# Replacements in an antibody Fv against acyl carrier protein

The target was acyl carrier protein from Gammaproteobacteria.

Target sequence: MNSYEQSYQQTLQQLKEKLIELFELEEAELVADARLYQDLDIDSIDTVDLMVELKKHIGKDLSPKLFKDARTIDDVVKIIVEI

Starting Fv, numbered sequentially along each chain: VH: QVQLVQSGAEVKKPGSSVKVSCKASGGTFNKFVIGWVRQAPGQGLEWVGSVYALVGFLNYARKFQGRVTITADKSSNIAYMELTSLRFEDTAVYYCARILVRGRRRRRSSSRRYLDVWGQGTTVTVSS VL: QSALTQPPSASGSPGQSVTISCTGTYNDVDEQEKFSWYQQHAGKVPKLMIFEDNKRPSGVPDRFSGSKSGNTASLTVSGLQAEDEADYYCSSVTGFNIEWVFGGGTKLTVL

All structures and changes in binding described here were computed, and none was checked by experiment.

## VH L58P, VL Q32R and VL I98V

VL I98 in CDR-L3 rested against target D43 and I45, while VH L58 in CDR-H2 and VL Q32 in CDR-L1 had no stable contacts. The variant was predicted to leave the Fv better able to bind, and it became the working design.

VL V98 kept both contacts, VH P58 made none, and VL R32 gained a hydrogen bond to the backbone of target Q38. Arginine's longer reach may have helped, although its contribution was not isolated.

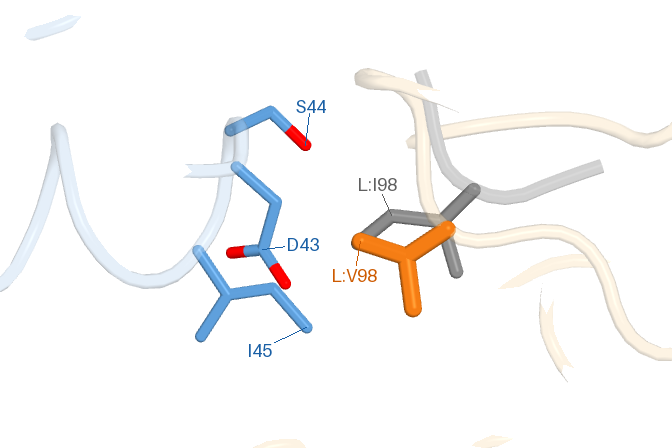
VL I98V beside target D43, S44 and I45, with the old side chain gray, the new one orange and target residues blue. The close-ups each come from a single predicted structure, whose polar contacts are dashed; the text goes by what most predictions agree on, which may be fewer bonds.

## VH Y52L, VH R113H and VL D30L

VH Y52 in CDR-H2 lay against target I45, V48 and D49 and hydrogen-bonded to D49. VH R113 in CDR-H3 formed salt bridges with target D43 and D46 and touched I45. VL D30 in CDR-L1 had no lasting contact. The prediction flagged this variant as probably far looser than the working design.

VH L52 reached only target V48, VH H113 only hydrogen-bonded to D43, and VL L30 added nothing. Losing the tyrosine's contacts, the arginine's charge pairing, or both could explain the drop.

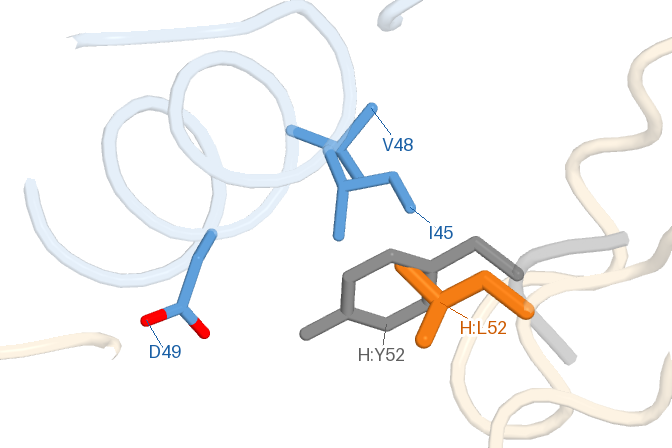
VH Y52L with target I45, V48 and D49.

## VH R113W and VL T94L

Here VH R113, the partner of target D43 and D46, was replaced along with VL T94, which grazed target Y37 from CDR-L3. Compared with the working design, the pair was predicted to reduce affinity.

VH W113 only brushed target D43, VL L94 remained marginal, and VH F57 lost its contact with target K65. The likely lesson is that aromatic bulk cannot stand in for a positive charge between carboxylates.

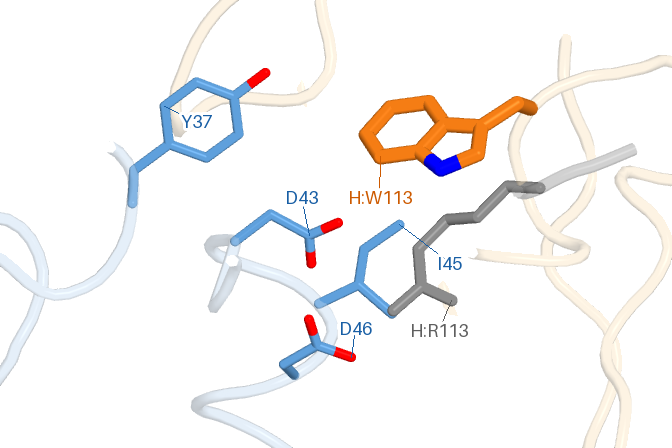
VH R113W with target Y37, D43, I45 and D46.

## VH S111G and VL N97D

VH S111 in CDR-H3 had no stable contact, and VL N97 in CDR-L3 just reached target S44 and R71. The predicted status was improved affinity over the working design, so both replacements were carried forward.

VH G111 still made no contact, and VL D97 stayed at the fringe of the same residues. An aspartate near target R71 might be electrostatically favorable, but the contacts did not explain the gain.

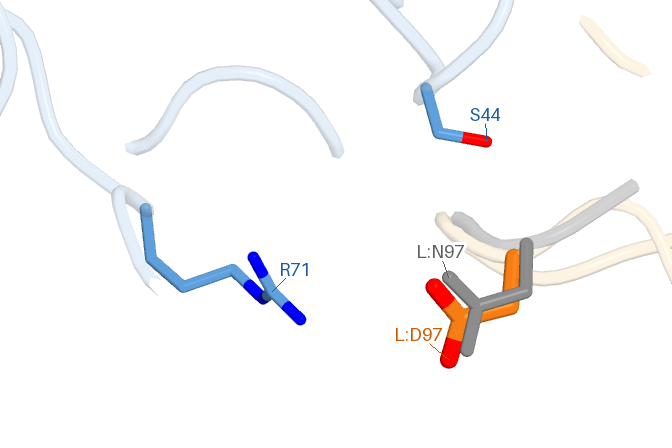
VL N97D with target S44 and R71.

## VH R107K, VH S110Y and VL G95F

In CDR-H3 of the working design, VH R107 had no consistent partner and VH S110 sat against target Y37 and D41. The backbone of VL G95 in CDR-L3 hydrogen-bonded to target Y37. This variant was expected to leave the Fv far less able to bind.

The complex could not be modelled reliably, so there were no new contacts to read. Phenylalanine may have crowded a spot suited to glycine, but that is conjecture.

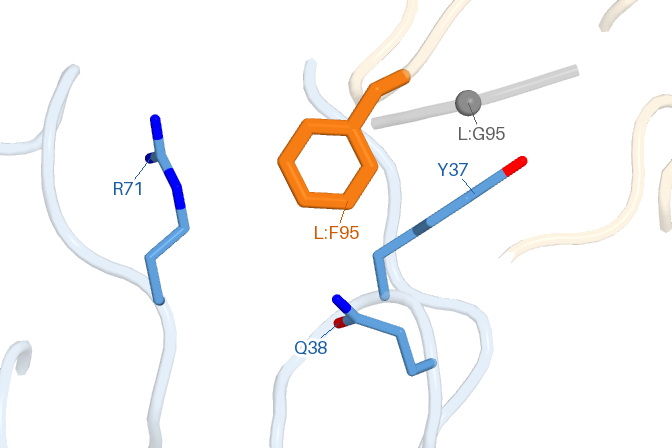
VL G95F with target Y37, Q38 and R71.

## VH R102G, VH R107D and VH S110H

These replacements all fell in CDR-H3. Neither arginine held a steady contact, whereas VH S110 touched target Y37 and D41. Compared with the working design, the set was predicted to enhance affinity, and it was kept.

VH H110 lay against target Y37, Q38 and D41 and hydrogen-bonded to D41. VH G102 and D107 made no contacts, but VH R104 now touched target F23 and hydrogen-bonded to the backbone of L40 and D41. The gain could have come from the histidine, a repositioned loop, or both.

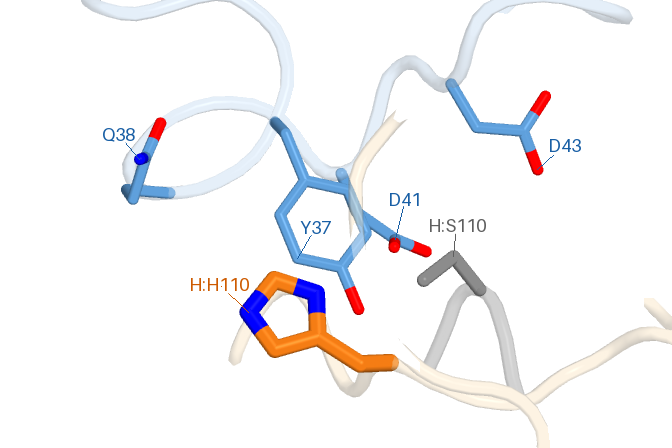
VH S110H with target Y37, Q38, D41 and D43.

## VH V55I and VH R112K

VH V55 in CDR-H2 touched target P64, and VH R112 in CDR-H3 formed a salt bridge with target D41. Modelling flagged the variant as probably looser than the working design.

VH I55 added target V48 and V52, while VH K112 paired with target D41 and D46 and hydrogen-bonded to the D41 backbone. Other packing appeared too, but VH Y52 lost target I45, and VH R104 lost its packing on F23 and its bond to the L40 backbone. Those losses may have outweighed the additions, since even conservative replacements can disturb their neighbors.

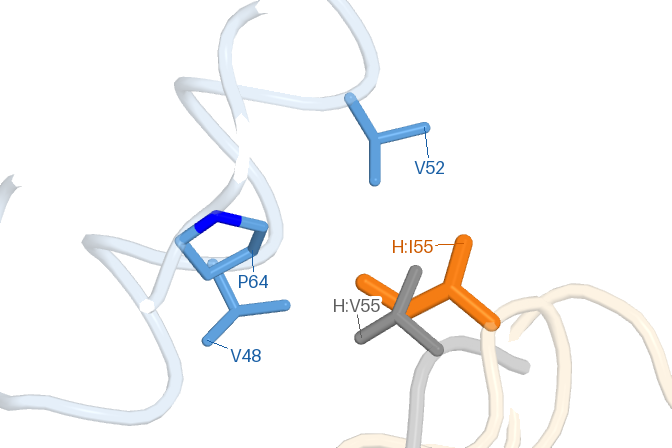
VH V55I with target V48, V52 and P64.

## VH H110Y and VL G95Y

Tyrosines replaced VH H110, which touched target Y37, Q38 and D41, and VL G95, whose backbone bonded to Y37. The computed status was greatly diminished affinity versus the working design.

VH Y110 kept the packing but lost the hydrogen bond to target D41, and VL Y95 merely skimmed Y37. A salt bridge appeared between VL D97 and target R71, apparently without compensating. One reading is that CDR-L3 needed glycine's small size or backbone freedom to sit well against the target.

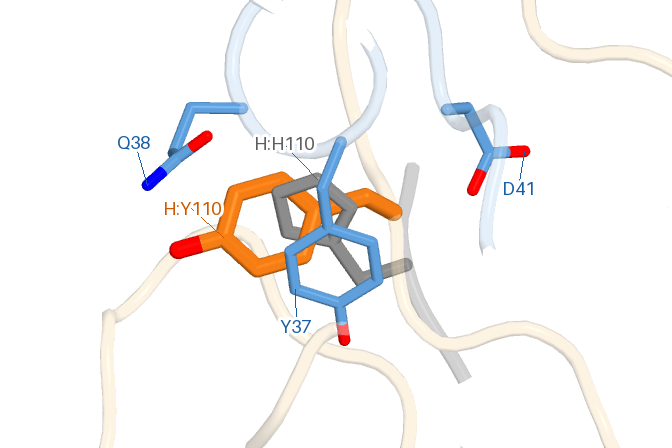
VH H110Y with target Y37, Q38 and D41.

## VH R106K and VH R113Q

Both CDR-H3 arginines formed salt bridges, VH R106 with target E26 and VH R113 with target D43 and D46. Relative to the working design, these replacements were predicted to reduce affinity.

VH K106 held no stable contact, and VH Q113 offered only a hydrogen bond to target D43. Glutamine is polar but neutral, so missing charge was again a plausible cause, though the two losses could not be separated here.

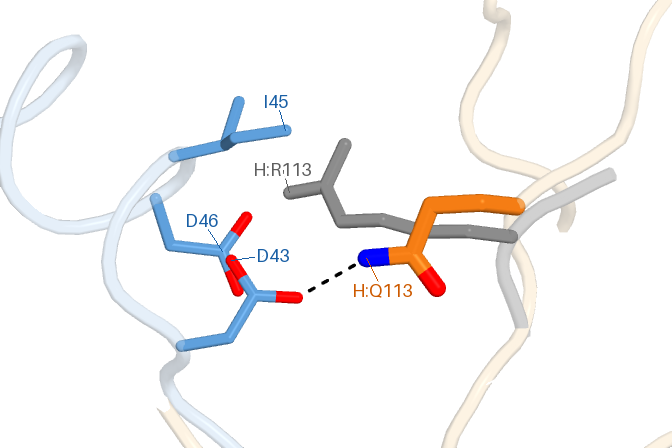
VH R113Q with target D43, I45 and D46.

## VH R113Y, VL V93T and VL G95D

VH R113 bridged target D43 and D46. In CDR-L3, VL V93 grazed target Y37 and VL G95 bonded to it through the backbone. The variant was predicted to leave the Fv much less able to bind.

VH Y113 touched target D43 and I45 and hydrogen-bonded to D43, but formed no salt bridge. VL T93 stayed marginal, and VL D95 kept the backbone bond, so that bond alone was not enough. The lost positive charge and an added carboxylate near an acidic target may both have hurt.

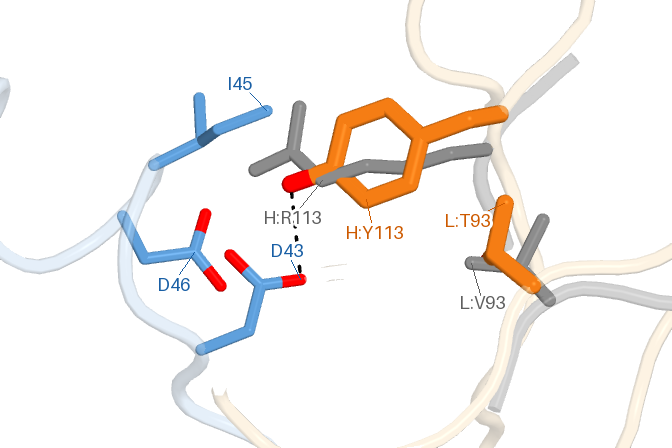
VH R113Y and VL V93T with target D43, I45 and D46.

## VH S109D, VL G95L and VL F96K

VL F96 in CDR-L3 nestled among target L36, Y37, I42, D43, S44 and R71, with its backbone hydrogen-bonded to S44. VL G95 bonded to target Y37, and VH S109 in CDR-H3 brushed D41. The calculation flagged this combination as probably far looser than the working design.

VL K96 had no stable contact, VL L95 touched target Y37 without the hydrogen bond, and VH D109 remained peripheral. Emptying the phenylalanine's site was probably a major cost, since a flexible, charged lysine is a poor substitute for a flat, nonpolar ring.

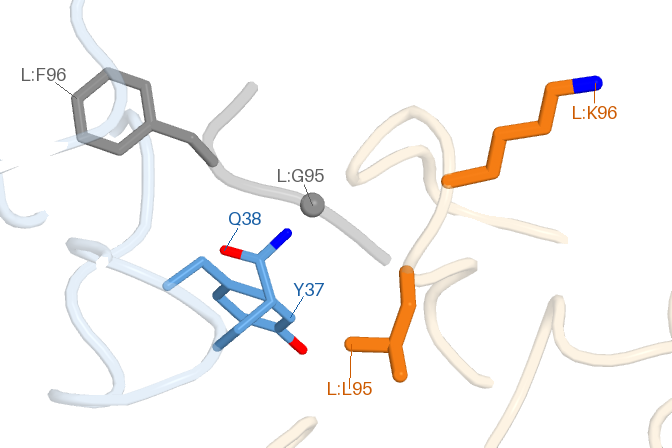
VL F96K and G95L with target Y37 and Q38, the old binder overlaid on the new pose.

## VH R113L and VL G95V

Aliphatic residues replaced VH R113, which paired with target D43 and D46, and VL G95, which bonded to target Y37. Compared with the working design, they were predicted to reduce affinity sharply.

No dependable pose emerged. Removing the charge and adding a branched side chain at the glycine resembled earlier unfavorable changes, but their shares could not be assigned.

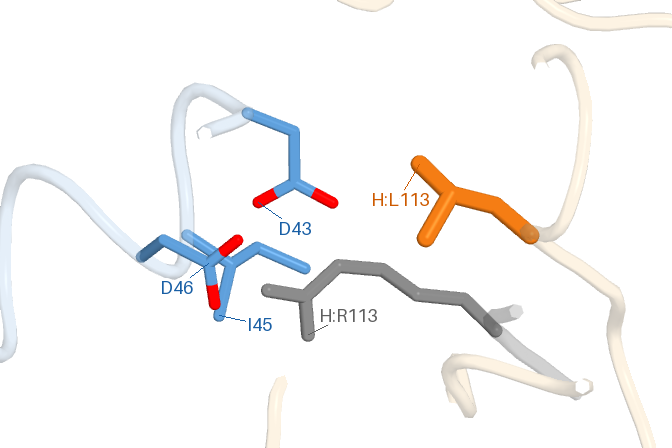
VH R113L with target D43, I45 and D46.

## VH R106G and VH H110L

VH R106 paired with target E26, while VH H110 lay against target Y37, Q38 and D41 and hydrogen-bonded to D41. The predicted status was affinity roughly retained, and the working design stayed unchanged.

VH G106 lost the salt bridge, and VH L110 kept the packing without the hydrogen bond. Both interactions therefore looked dispensable, although new ones may have compensated: VH G111 with target D41, VL E33 with target Y37, and VL D97 with target R71.

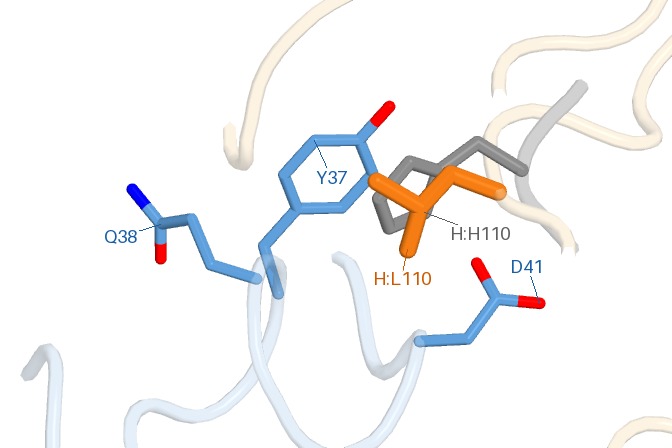
VH H110L with target Y37, Q38 and D41.

## VH L54I and VH R108P

VH L54 in CDR-H2 touched target V52. VH R108 in CDR-H3 lay along target L25 and L40 and formed a salt bridge with E29. The variant was expected to leave the Fv far less able to bind.

VH I54 scarcely reached target V52, VH P108 had no stable contact, and VH R104 lost contacts with target F23, L40 and D41. Proline restricts the backbone, so it may have reshaped the loop as well as removing a charge.

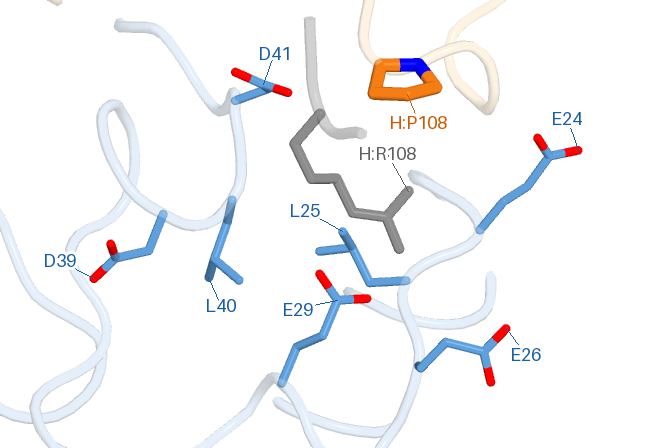
VH R108P with target E24, L25, E26, E29, D39, L40 and D41.

## VH K31I, VH N59D and VL V98Q

VH K31 in CDR-H1 had no steady partner, VH N59 in CDR-H2 hydrogen-bonded to target S44, and VL V98 touched target D43 and I45. The prediction flagged the variant as probably looser than the working design.

VH I31 made no contact, VH D59 lost the hydrogen bond, and VL Q98 kept target D43 but lost I45. Those losses, along with a less positive Fv facing an acidic target, could account for the result.

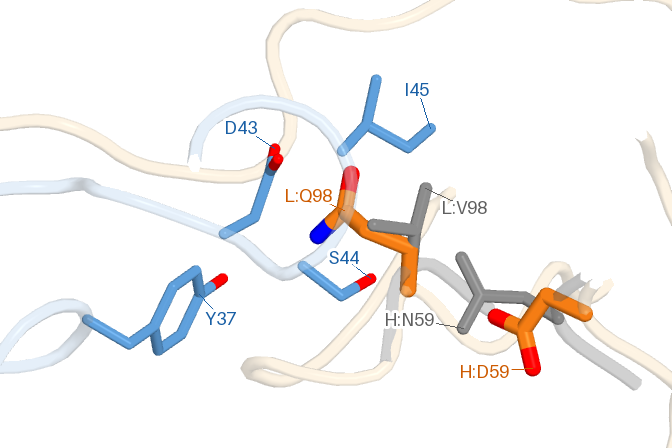
VL V98Q and VH N59D with target Y37, D43, S44 and I45.

## The final design and what the predictions favor

The best design combined VH L58P, R102G, R107D, S110H and S111G with VL Q32R, N97D and I98V. It was predicted to bind far better than the starting Fv, and its interface was modelled with confidence.

Final sequence: VH: QVQLVQSGAEVKKPGSSVKVSCKASGGTFNKFVIGWVRQAPGQGLEWVGSVYALVGFPNYARKFQGRVTITADKSSNIAYMELTSLRFEDTAVYYCARILVGGRRRDRSHGRRYLDVWGQGTTVTVSS VL: QSALTQPPSASGSPGQSVTISCTGTYNDVDEREKFSWYQQHAGKVPKLMIFEDNKRPSGVPDRFSGSKSGNTASLTVSGLQAEDEADYYCSSVTGFDVEWVFGGGTKLTVL

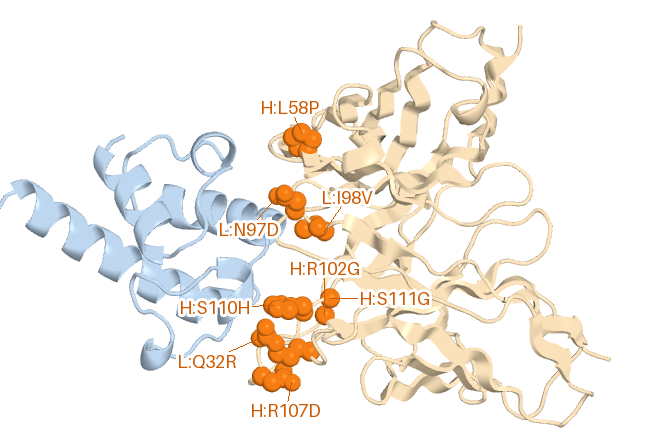
The final complex, with the target pale blue, the binder pale orange and side chains that differ from the start as orange spheres.

The predictions favor well-placed CDR-H3 arginines facing the target's acidic residues. The strongest case is VH R113 at target D43 and D46: every variant that replaced it fared worse, though always with other replacements present. VH R104, R108 and R112 also paired with target D46, E29 and D41, respectively. Placement seemed to matter more than total charge, since VH R102, R106 and R107 were each removed in a variant that held level or improved.

Around those charges, the predictions favor an aromatic ring at VL F96, glycine at VL 95, and VH Y52 against target I45, V48 and D49. Nonpolar residues at VH 33, 54, 55 and 57 and VL 98 covered target I45, V48, V52 and P64, while VH N59 and VL R32 supplied hydrogen bonds. Either histidine or leucine appeared to suit VH 110.

They argue against neutral residues at VH 113, any of the tested side chains at VL 95, lysine at VL 96, proline at VH 108, and changes that pull VH R104 away from the target's backbone.